Fitting a minibinder to glutaredoxin 2

The site in question on glutaredoxin 2, from Pseudomonadota, mixes acidic and basic side chains with aromatic rings and exposed loop backbone. A binder that covers it displaces water from all of them, and has to offer each something suitable in return. The candidate here is a 71-residue minibinder that meets the site with two helices and the loop between them.

The target sequence: MKLYVYDHCPFCVRSRMIFGLKDVACEIVTLPNDDEATPTRLIGKKMLPVLVTESNEAIGESLDIVNYIDATYGSPMLTGSENSAIEGWMDDASTRIYQLAVPRWASSDFEEFRQAPARQYFTAKKEAVFGPFPSLLEQTDSLVAEMNEKLAALETLISVTKRDGETLSLTDIRLFPLLRSLSIVKGMHWPPRVDAWRREIALRSQVNLNDDIAI

The starting binder: IHWKRVTSPADAEALKEIIKPLLREAERHGGENDDQENDPAFILMRTEILLDKGQYDLAYAVFERVLELLQ

In silico complex, binder last:
Amino acid sequence: MKLYVYDHCPFCVRSRMIFGLKDVACEIVTLPNDDEATPTRLIGKKMLPVLVTESNEAIGESLDIVNYIDATYGSPMLTGSENSAIEGWMDDASTRIYQLAVPRWASSDFEEFRQAPARQYFTAKKEAVFGPFPSLLEQTDSLVAEMNEKLAALETLISVTKRDGETLSLTDIRLFPLLRSLSIVKGMHWPPRVDAWRREIALRSQVNLNDDIAI
Amino acid sequence: IHWKRVTSPADAEALKEIIKPLLREAERHGGENDDQENDPAFILMRTEILLDKGQYDLAYAVFERVLELLQ
Repeated sequence: MKLYVYDHCPFCVRSRMIFGLKDVACEIVTLPNDDEATPTRLIGKKMLPVLVTESNEAIGESLDIVNYIDATYGSPMLTGSENSAIEGWMDDASTRIYQLAVPRWASSDFEEFRQAPARQYFTAKKEAVFGPFPSLLEQTDSLVAEMNEKLAALETLISVTKRDGETLSLTDIRLFPLLRSLSIVKGMHWPPRVDAWRREIALRSQVNLNDDIAI
Repeated sequence: IHWKRVTSPADAEALKEIIKPLLREAERHGGENDDQENDPAFILMRTEILLDKGQYDLAYAVFERVLELLQ
């Protein structure tokens, strides 16, 4: 199987997670961010992730890829209940995480940005949504302070979630990529349970965090 | 349609509460999409950012775009 991704992308991370969690063999193919041809050929639009299955079928929705792999290979792992409180937290935090992460992704050495045209493509596209990156970077101190408050709130929600080899759910598949996105941001104060949970999921999913490149 | 012109911080906070469930639904179908005009998740994030900046007329115009996409 081939999984086409961008390394920074939280949606692509969802799909990478299930392969790592279940130890399913897959060729991970990172595309330049400005490659329109490859995803368009596979699914008719420029969107990643895309899985090409063993039967040569393309799947283009991140959670559909996750559910396909979980149901098709070995025993289902995502049998836990979704956590509505954590999902509400994600609804509240998502825009702030992107405001912090996007300018940092664009300035970091992700494979999809290795060539300058690909980085410029991503920058132009995301500045249209989030505003000029210099202006976002000027907001760092206030956004970091806000996100540190939100992480403290998440700590109380993780404390009711079992972590020691317990069943996972789609909530875990959605949460980890957002926390990985936030890990590229210097000044995050990771509460103990949140920190233990994100490091455990990184280990189990075989998807690295970005604390080592935090800016 | 429960349209109201966004003219105050209280109106902006009310619209942010409407945005949350819509953003959740948009992100469930998520992928890194090039088509910004038709990506509901990024339009909703832009709406929230414009509300935070106090650009209420523009925020609401951008938000109305997503209502068309989600219908």

All structures and outcomes below are computed predictions, and none has been tested experimentally. Each mutant is built on the best design so far, called the baseline, and compared with it. Mutations are always in the binder.

1. What does reversing a charge with R28E do in the first helix? The mutant matches the baseline in silico. R28 sits near the target's R174, positive beside positive, and glutamate turns that pairing into a salt bridge. The lack of benefit may mean that water screens these charges, so that neither repulsion nor attraction counts for much. R28 stays.

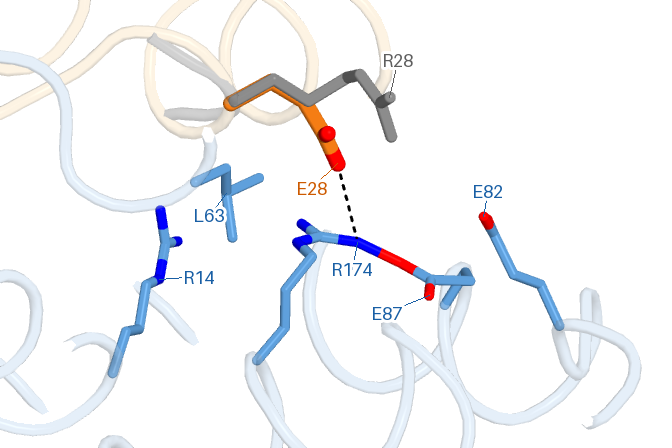
R28E near the target's R14 and R174, with the old side chain in gray, the new one in orange and target residues in blue. Each close-up shows one of several predicted models, with close polar atoms joined by dashes; the description keeps to bonds found in a majority of the models.

2. How about R28H together with E48P in the second helix? This pair underperforms by a wide margin in silico. The binder cannot be placed reliably on the target, so there are no new contacts to read. In the baseline, E48 hydrogen bonds to the target's T95 and pairs with its R96. Proline can do neither and tends to break helices, which makes it the likelier cause, though the mutations are not separated. Both are dropped.

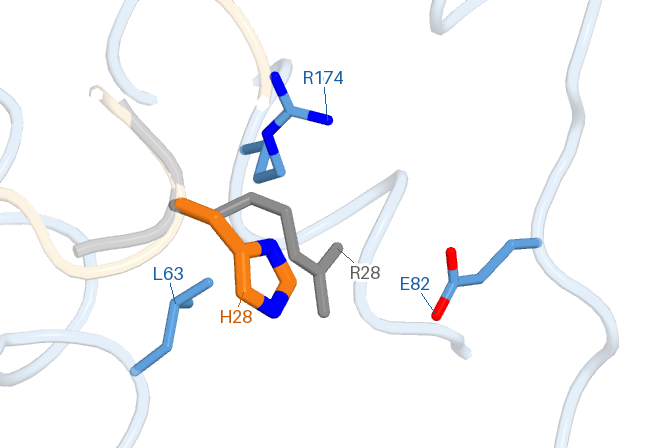
R28H with the target's L63, E82 and R174.

3. What happens when D34G in the loop joins F42L in the second helix? In silico, the mutant outperforms the baseline. Glycine keeps the backbone hydrogen bond to the target's K46, gives up contact with Y121 and gains a backbone hydrogen bond to K125. It also removes a negative charge near the target's E36. Leucine still rests against the target's V129 and F130 but no longer reaches Y98, while the binder's M45 picks up the target's S94. Charge relief, loop flexibility or a better hydrophobic fit could each contribute. Both mutations enter the baseline.

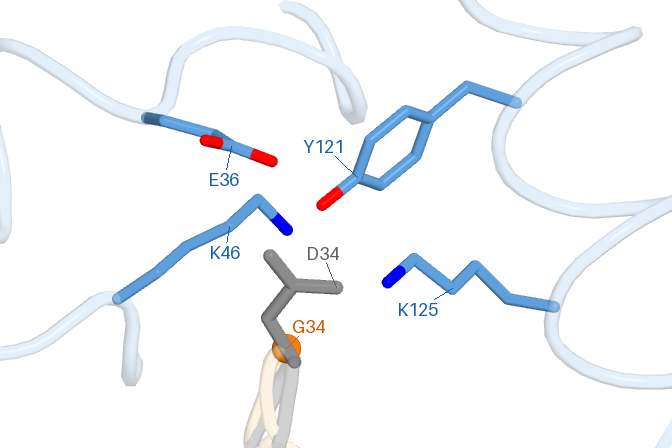
D34G with the target's E36, K46, Y121 and K125.

4. What does the loop make of E32R? The mutant underperforms in silico. E32 lies against the target's Y6 and C9, bonds backbone to backbone with L48 and forms a salt bridge with K126. Arginine merely grazes the target's K46 and M47, and the binder's G30, N33 and Q36 lose contacts too. A long, positive side chain seems to unseat the loop from a spot bordered by lysine. E32 is retained.

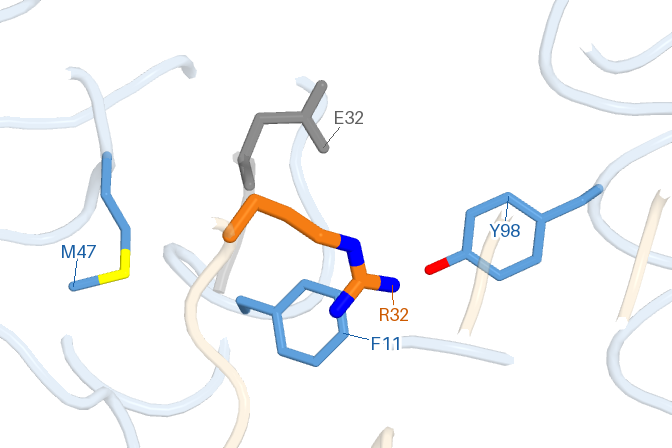
E32R with the target's F11, M47 and Y98, the old binder overlaid on the new pose.

5. Does K20R in the first helix change anything? It performs about as well as the baseline in silico. Lysine already touches the target's D91 and forms a salt bridge with D92. Arginine does the same while also leaning against D92, so the two bases appear interchangeable. The baseline keeps K20.

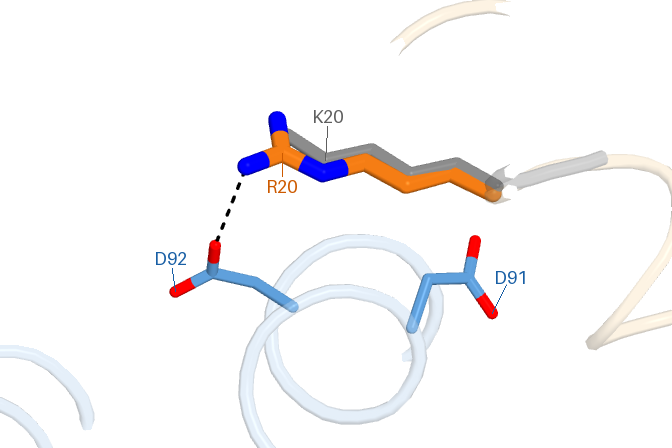
K20R beside the target's D91 and D92.

6. And an aromatic ring at that position, K20Y? The result is a tie in silico. Tyrosine lies over the target's D91 and D92 without a salt bridge. Elsewhere, the binder's E27 and Q36 lose hydrogen bonds, and Q36 gains contact with the target's K126. The charge at position 20 looks dispensable, at least when a ring covers the same area. Tyrosine is not carried forward.

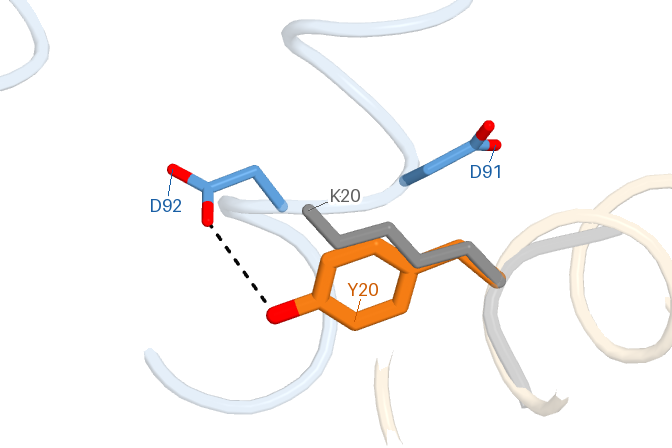
K20Y beside the target's D91 and D92.

7. What comes of M45T in the second helix? It underperforms the baseline in silico. Methionine stretches across the target's S94, T95, Y98 and F130, whereas threonine reaches only F130. The binder's L42 also loses its hold on the target's V129 and F130, and E27 its hydrogen bond to the target's S94. A short, branched side chain probably leaves this patch underfilled and disturbs the packing around it. M45 remains.

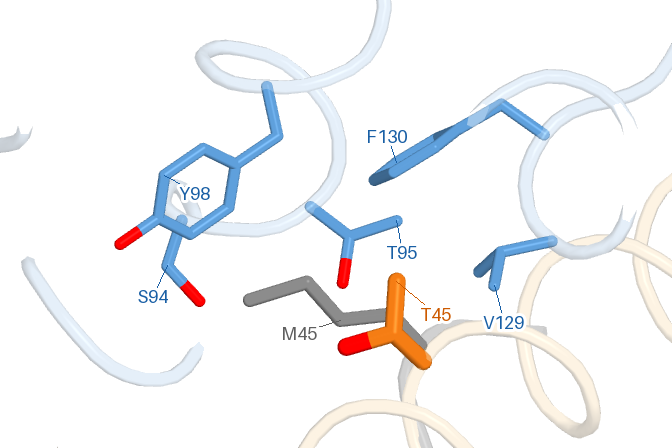
M45T among the target's S94, T95, Y98, V129 and F130.

8. One helical turn along, what is the effect of I49S? The mutant heavily underperforms in silico. Isoleucine nestles against the target's T95, Q99 and F130, while serine only brushes Q99. No other contacts are lost, which suggests that the nonpolar bulk of this side chain is itself a major support of the interface. I49 stays in place.

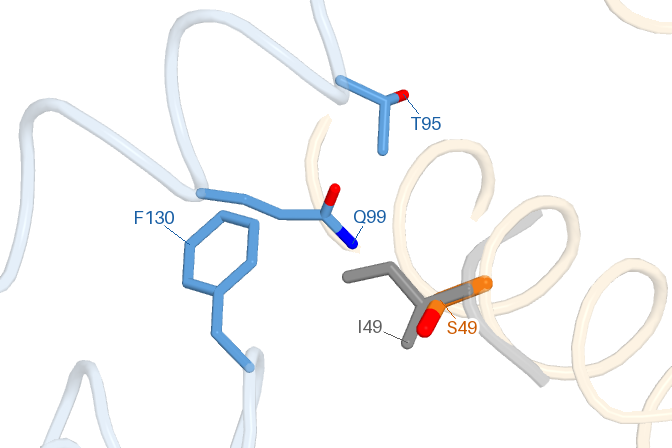
I49S with the target's T95, Q99 and F130.

9. Back in the loop, how does Q36V fare? Valine outperforms glutamine in silico. It cannot make glutamine's hydrogen bond to the backbone of the target's K125, but it stays against K125 and V129. The binder's E27 trades the target's S94 for a salt bridge with R174, while G30 and E32 gain hydrogen bonds to the target's S62 and H8, respectively. A compact nonpolar group may suit V129 and the lysine's carbon chain, letting the loop settle. Q36V joins the baseline.

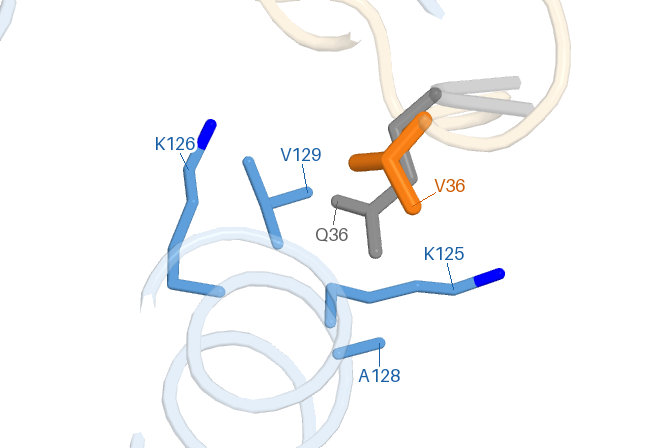
Q36V with the target's K125, K126, A128 and V129.

10. What follows from E27M in the first helix? This mutant outperforms the baseline in silico. Glutamate touches the target's F11 and forms salt bridges with R14 and R174. Methionine instead lies against the target's S94 and Y98 and hydrogen bonds to R14 through its backbone. The binder's R28 and G30 add backbone hydrogen bonds to the target's R14 and E61, respectively. Stripping water from a carboxylate is costly, so packing beside a ring plausibly returns more than the salt bridges do. M27 is carried forward.

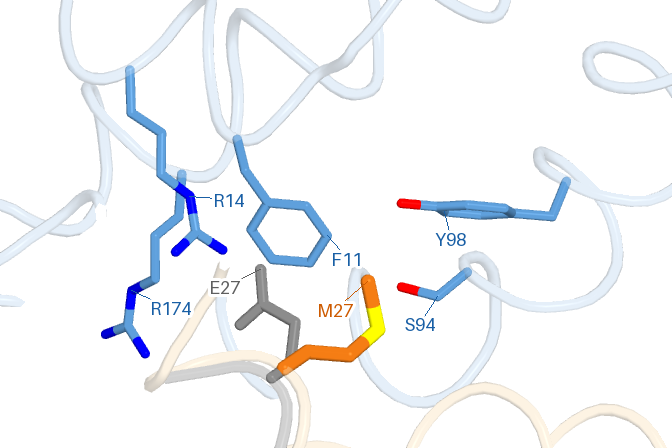
E27M with the target's F11, R14, S94, Y98 and R174.

11. How does a nonpolar replacement in the second helix, E48I, compare? It comes out level with the baseline in silico. Isoleucine keeps contact with the target's T95 but loses both the hydrogen bond to it and the salt bridge with R96. Either those polar links add little, or nonpolar contact makes up for them. The baseline keeps E48.

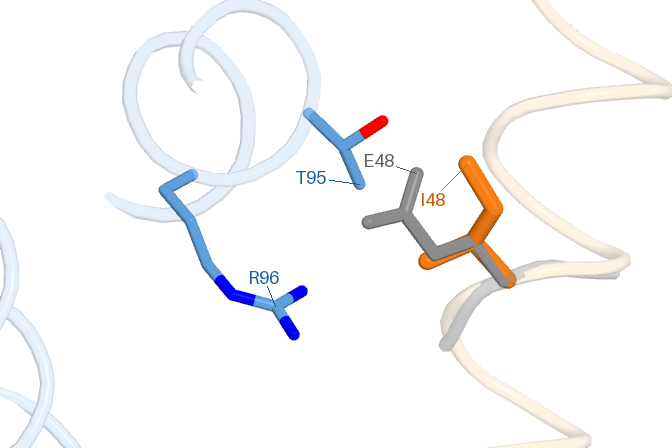
E48I beside the target's T95 and R96.

12. What if the loop takes two aspartates, G34D and V36D? Together they underperform in silico. D34 forms a salt bridge with the target's K46, and D36 and E32 pair with its K126. However, the backbone hydrogen bond to K46 disappears, as does the contact between position 36 and the target's V129. The new charge pairs apparently fail to repay that lost fit, though neither mutation can be blamed alone. Neither is kept.

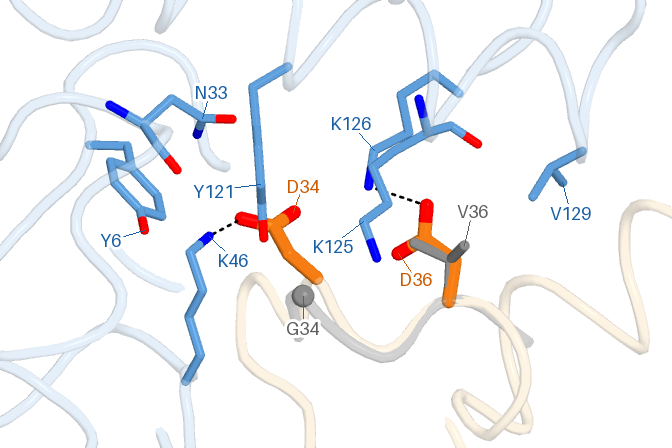
G34D and V36D with the target's K46, Y121, K125, K126 and V129.

13. Where does H29R in the loop, paired with R46P in the second helix, leave the design? It underperforms in silico. Position 29 only skims the target with either side chain, and proline touches the target's V129 as R46 does. Small shifts at the binder's R28 and E32 offer no clear explanation. Proline may strain the helix, but its effect is not isolated. The baseline is unchanged.

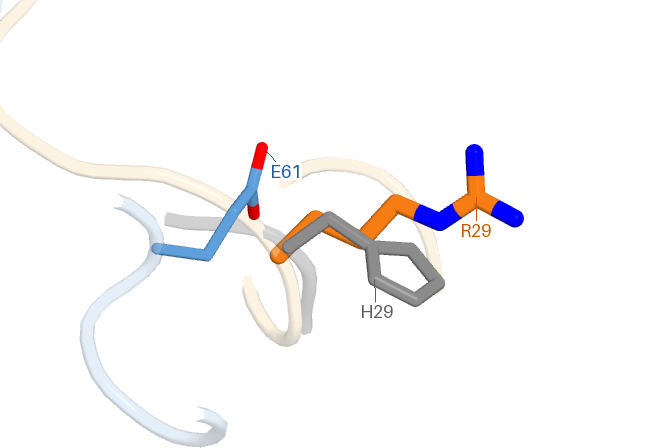
H29R near the target's E61.

14. What does shortening a loop side chain with E32D do? In silico, mutant and baseline are about even. Aspartate preserves the contacts with the target's Y6 and C9 and the backbone pairing with L48. It exchanges hydrogen bonds to the target's H8 and N33 for a salt bridge with K126. Either acid seems able to seat the loop, and E32 stays.

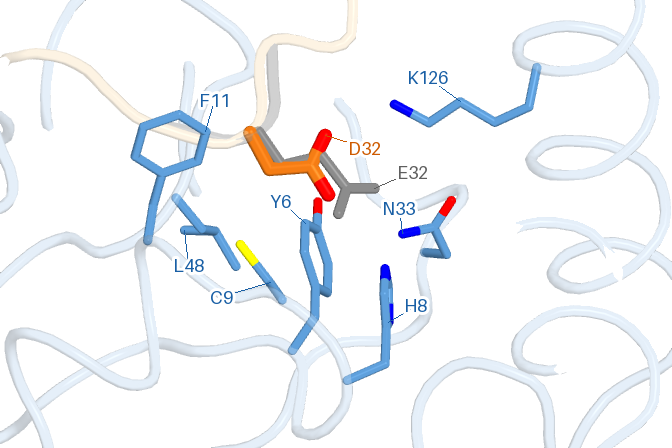
E32D with the target's Y6, H8, C9, N33, L48 and K126.

15. And the same shortening in the second helix, E48D? It makes no appreciable difference in silico. Aspartate still touches and hydrogen bonds to the target's T95 and still pairs with R96. The extra reach of glutamate is evidently unnecessary for these contacts, and the baseline stands.

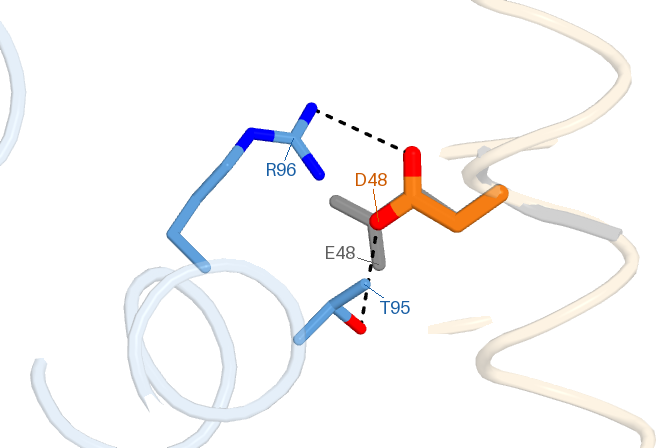
E48D beside the target's T95 and R96.

16. What results from neutralizing both acids with E32G and E48Q? The double mutant underperforms in silico. Glycine leaves the target's Y6, H8, C9 and L48, making only a backbone hydrogen bond to K126. The binder's N33 takes over at Y6 and L48, while G30 loses its bonds to the target's E61 and S62. Q48 retains only the hydrogen bond to the target's T95. Since E48I shows that the charge at 48 can go, the shifted loop is the likelier cause, though this is not tested alone. Both mutations are set aside.

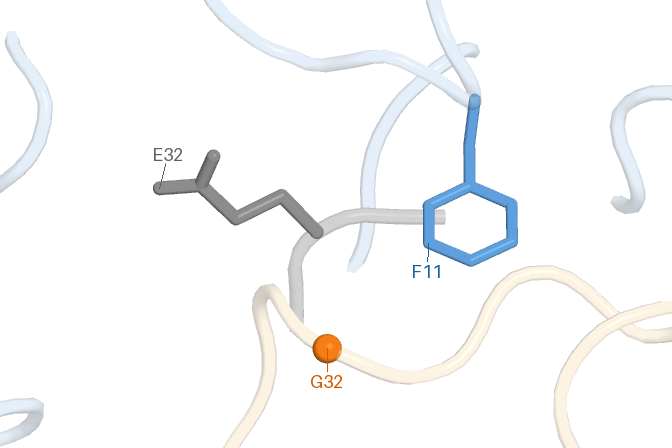
E32G near the target's F11, with the old binder overlaid on the new pose.

17. How do two larger side chains, G34A and M45Y, perform? They underperform the baseline in silico. Alanine keeps glycine's backbone bonds, and tyrosine meets the same target residues as methionine. Nearby, the binder's I49 loses contact with the target's T95, and E32 swaps hydrogen bonds to the target's H8 and N33 for a salt bridge with K126. The rigid ring may crowd I49, or alanine may restrict the loop, but the contacts do not settle which. Neither is adopted.

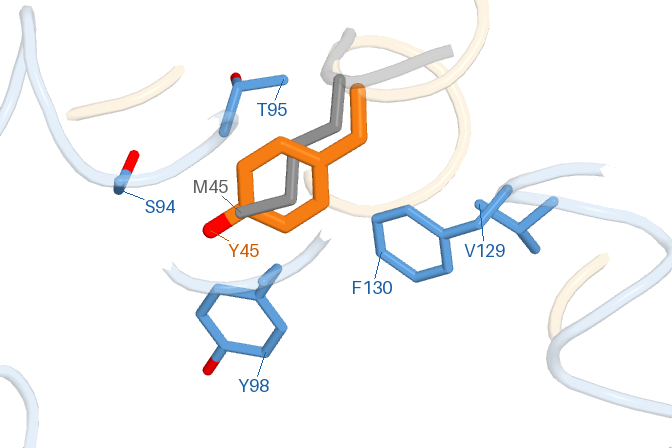
M45Y among the target's S94, T95, Y98, V129 and F130.

The best design overall is mutant 10, which carries E27M, D34G, Q36V and F42L. It far outperforms the starting binder in silico, and its interface is predicted with confidence.

Its sequence: IHWKRVTSPADAEALKEIIKPLLREAMRHGGENGDVENDPALILMRTEILLDKGQYDLAYAVFERVLELLQ

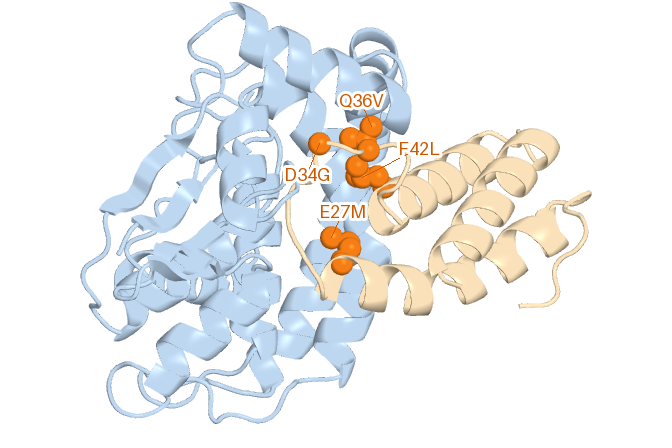
The final complex, with the target in pale blue, the binder in pale orange and side chains that differ from the start as orange spheres.

The predictions favor a binder that covers the target's S94, T95, Y98, V129 and F130 with well-fitted nonpolar side chains. Isoleucine at binder position 49 and methionine at 45 carry that patch, and methionine at 27 serves better than a salt-bridging glutamate. Leucine fits at 42, although its benefit cannot be separated from that of glycine at 34.

In the loop, they favor an acid of either length at 32 and a compact valine at 36, with the backbones of binder residues 30, 32 and 34 bonded to the target's S62, L48 and K46, respectively. Binder positions 20, 28 and 48 are more forgiving, and making or removing a salt bridge there changes little.

The things to avoid are small polar residues at 45 and 49 and arginine at 32. On the weaker evidence of paired mutations, the predictions also disfavor proline in the second helix, glycine at 32, aspartates at 34 and 36, and added bulk at 34 and 45.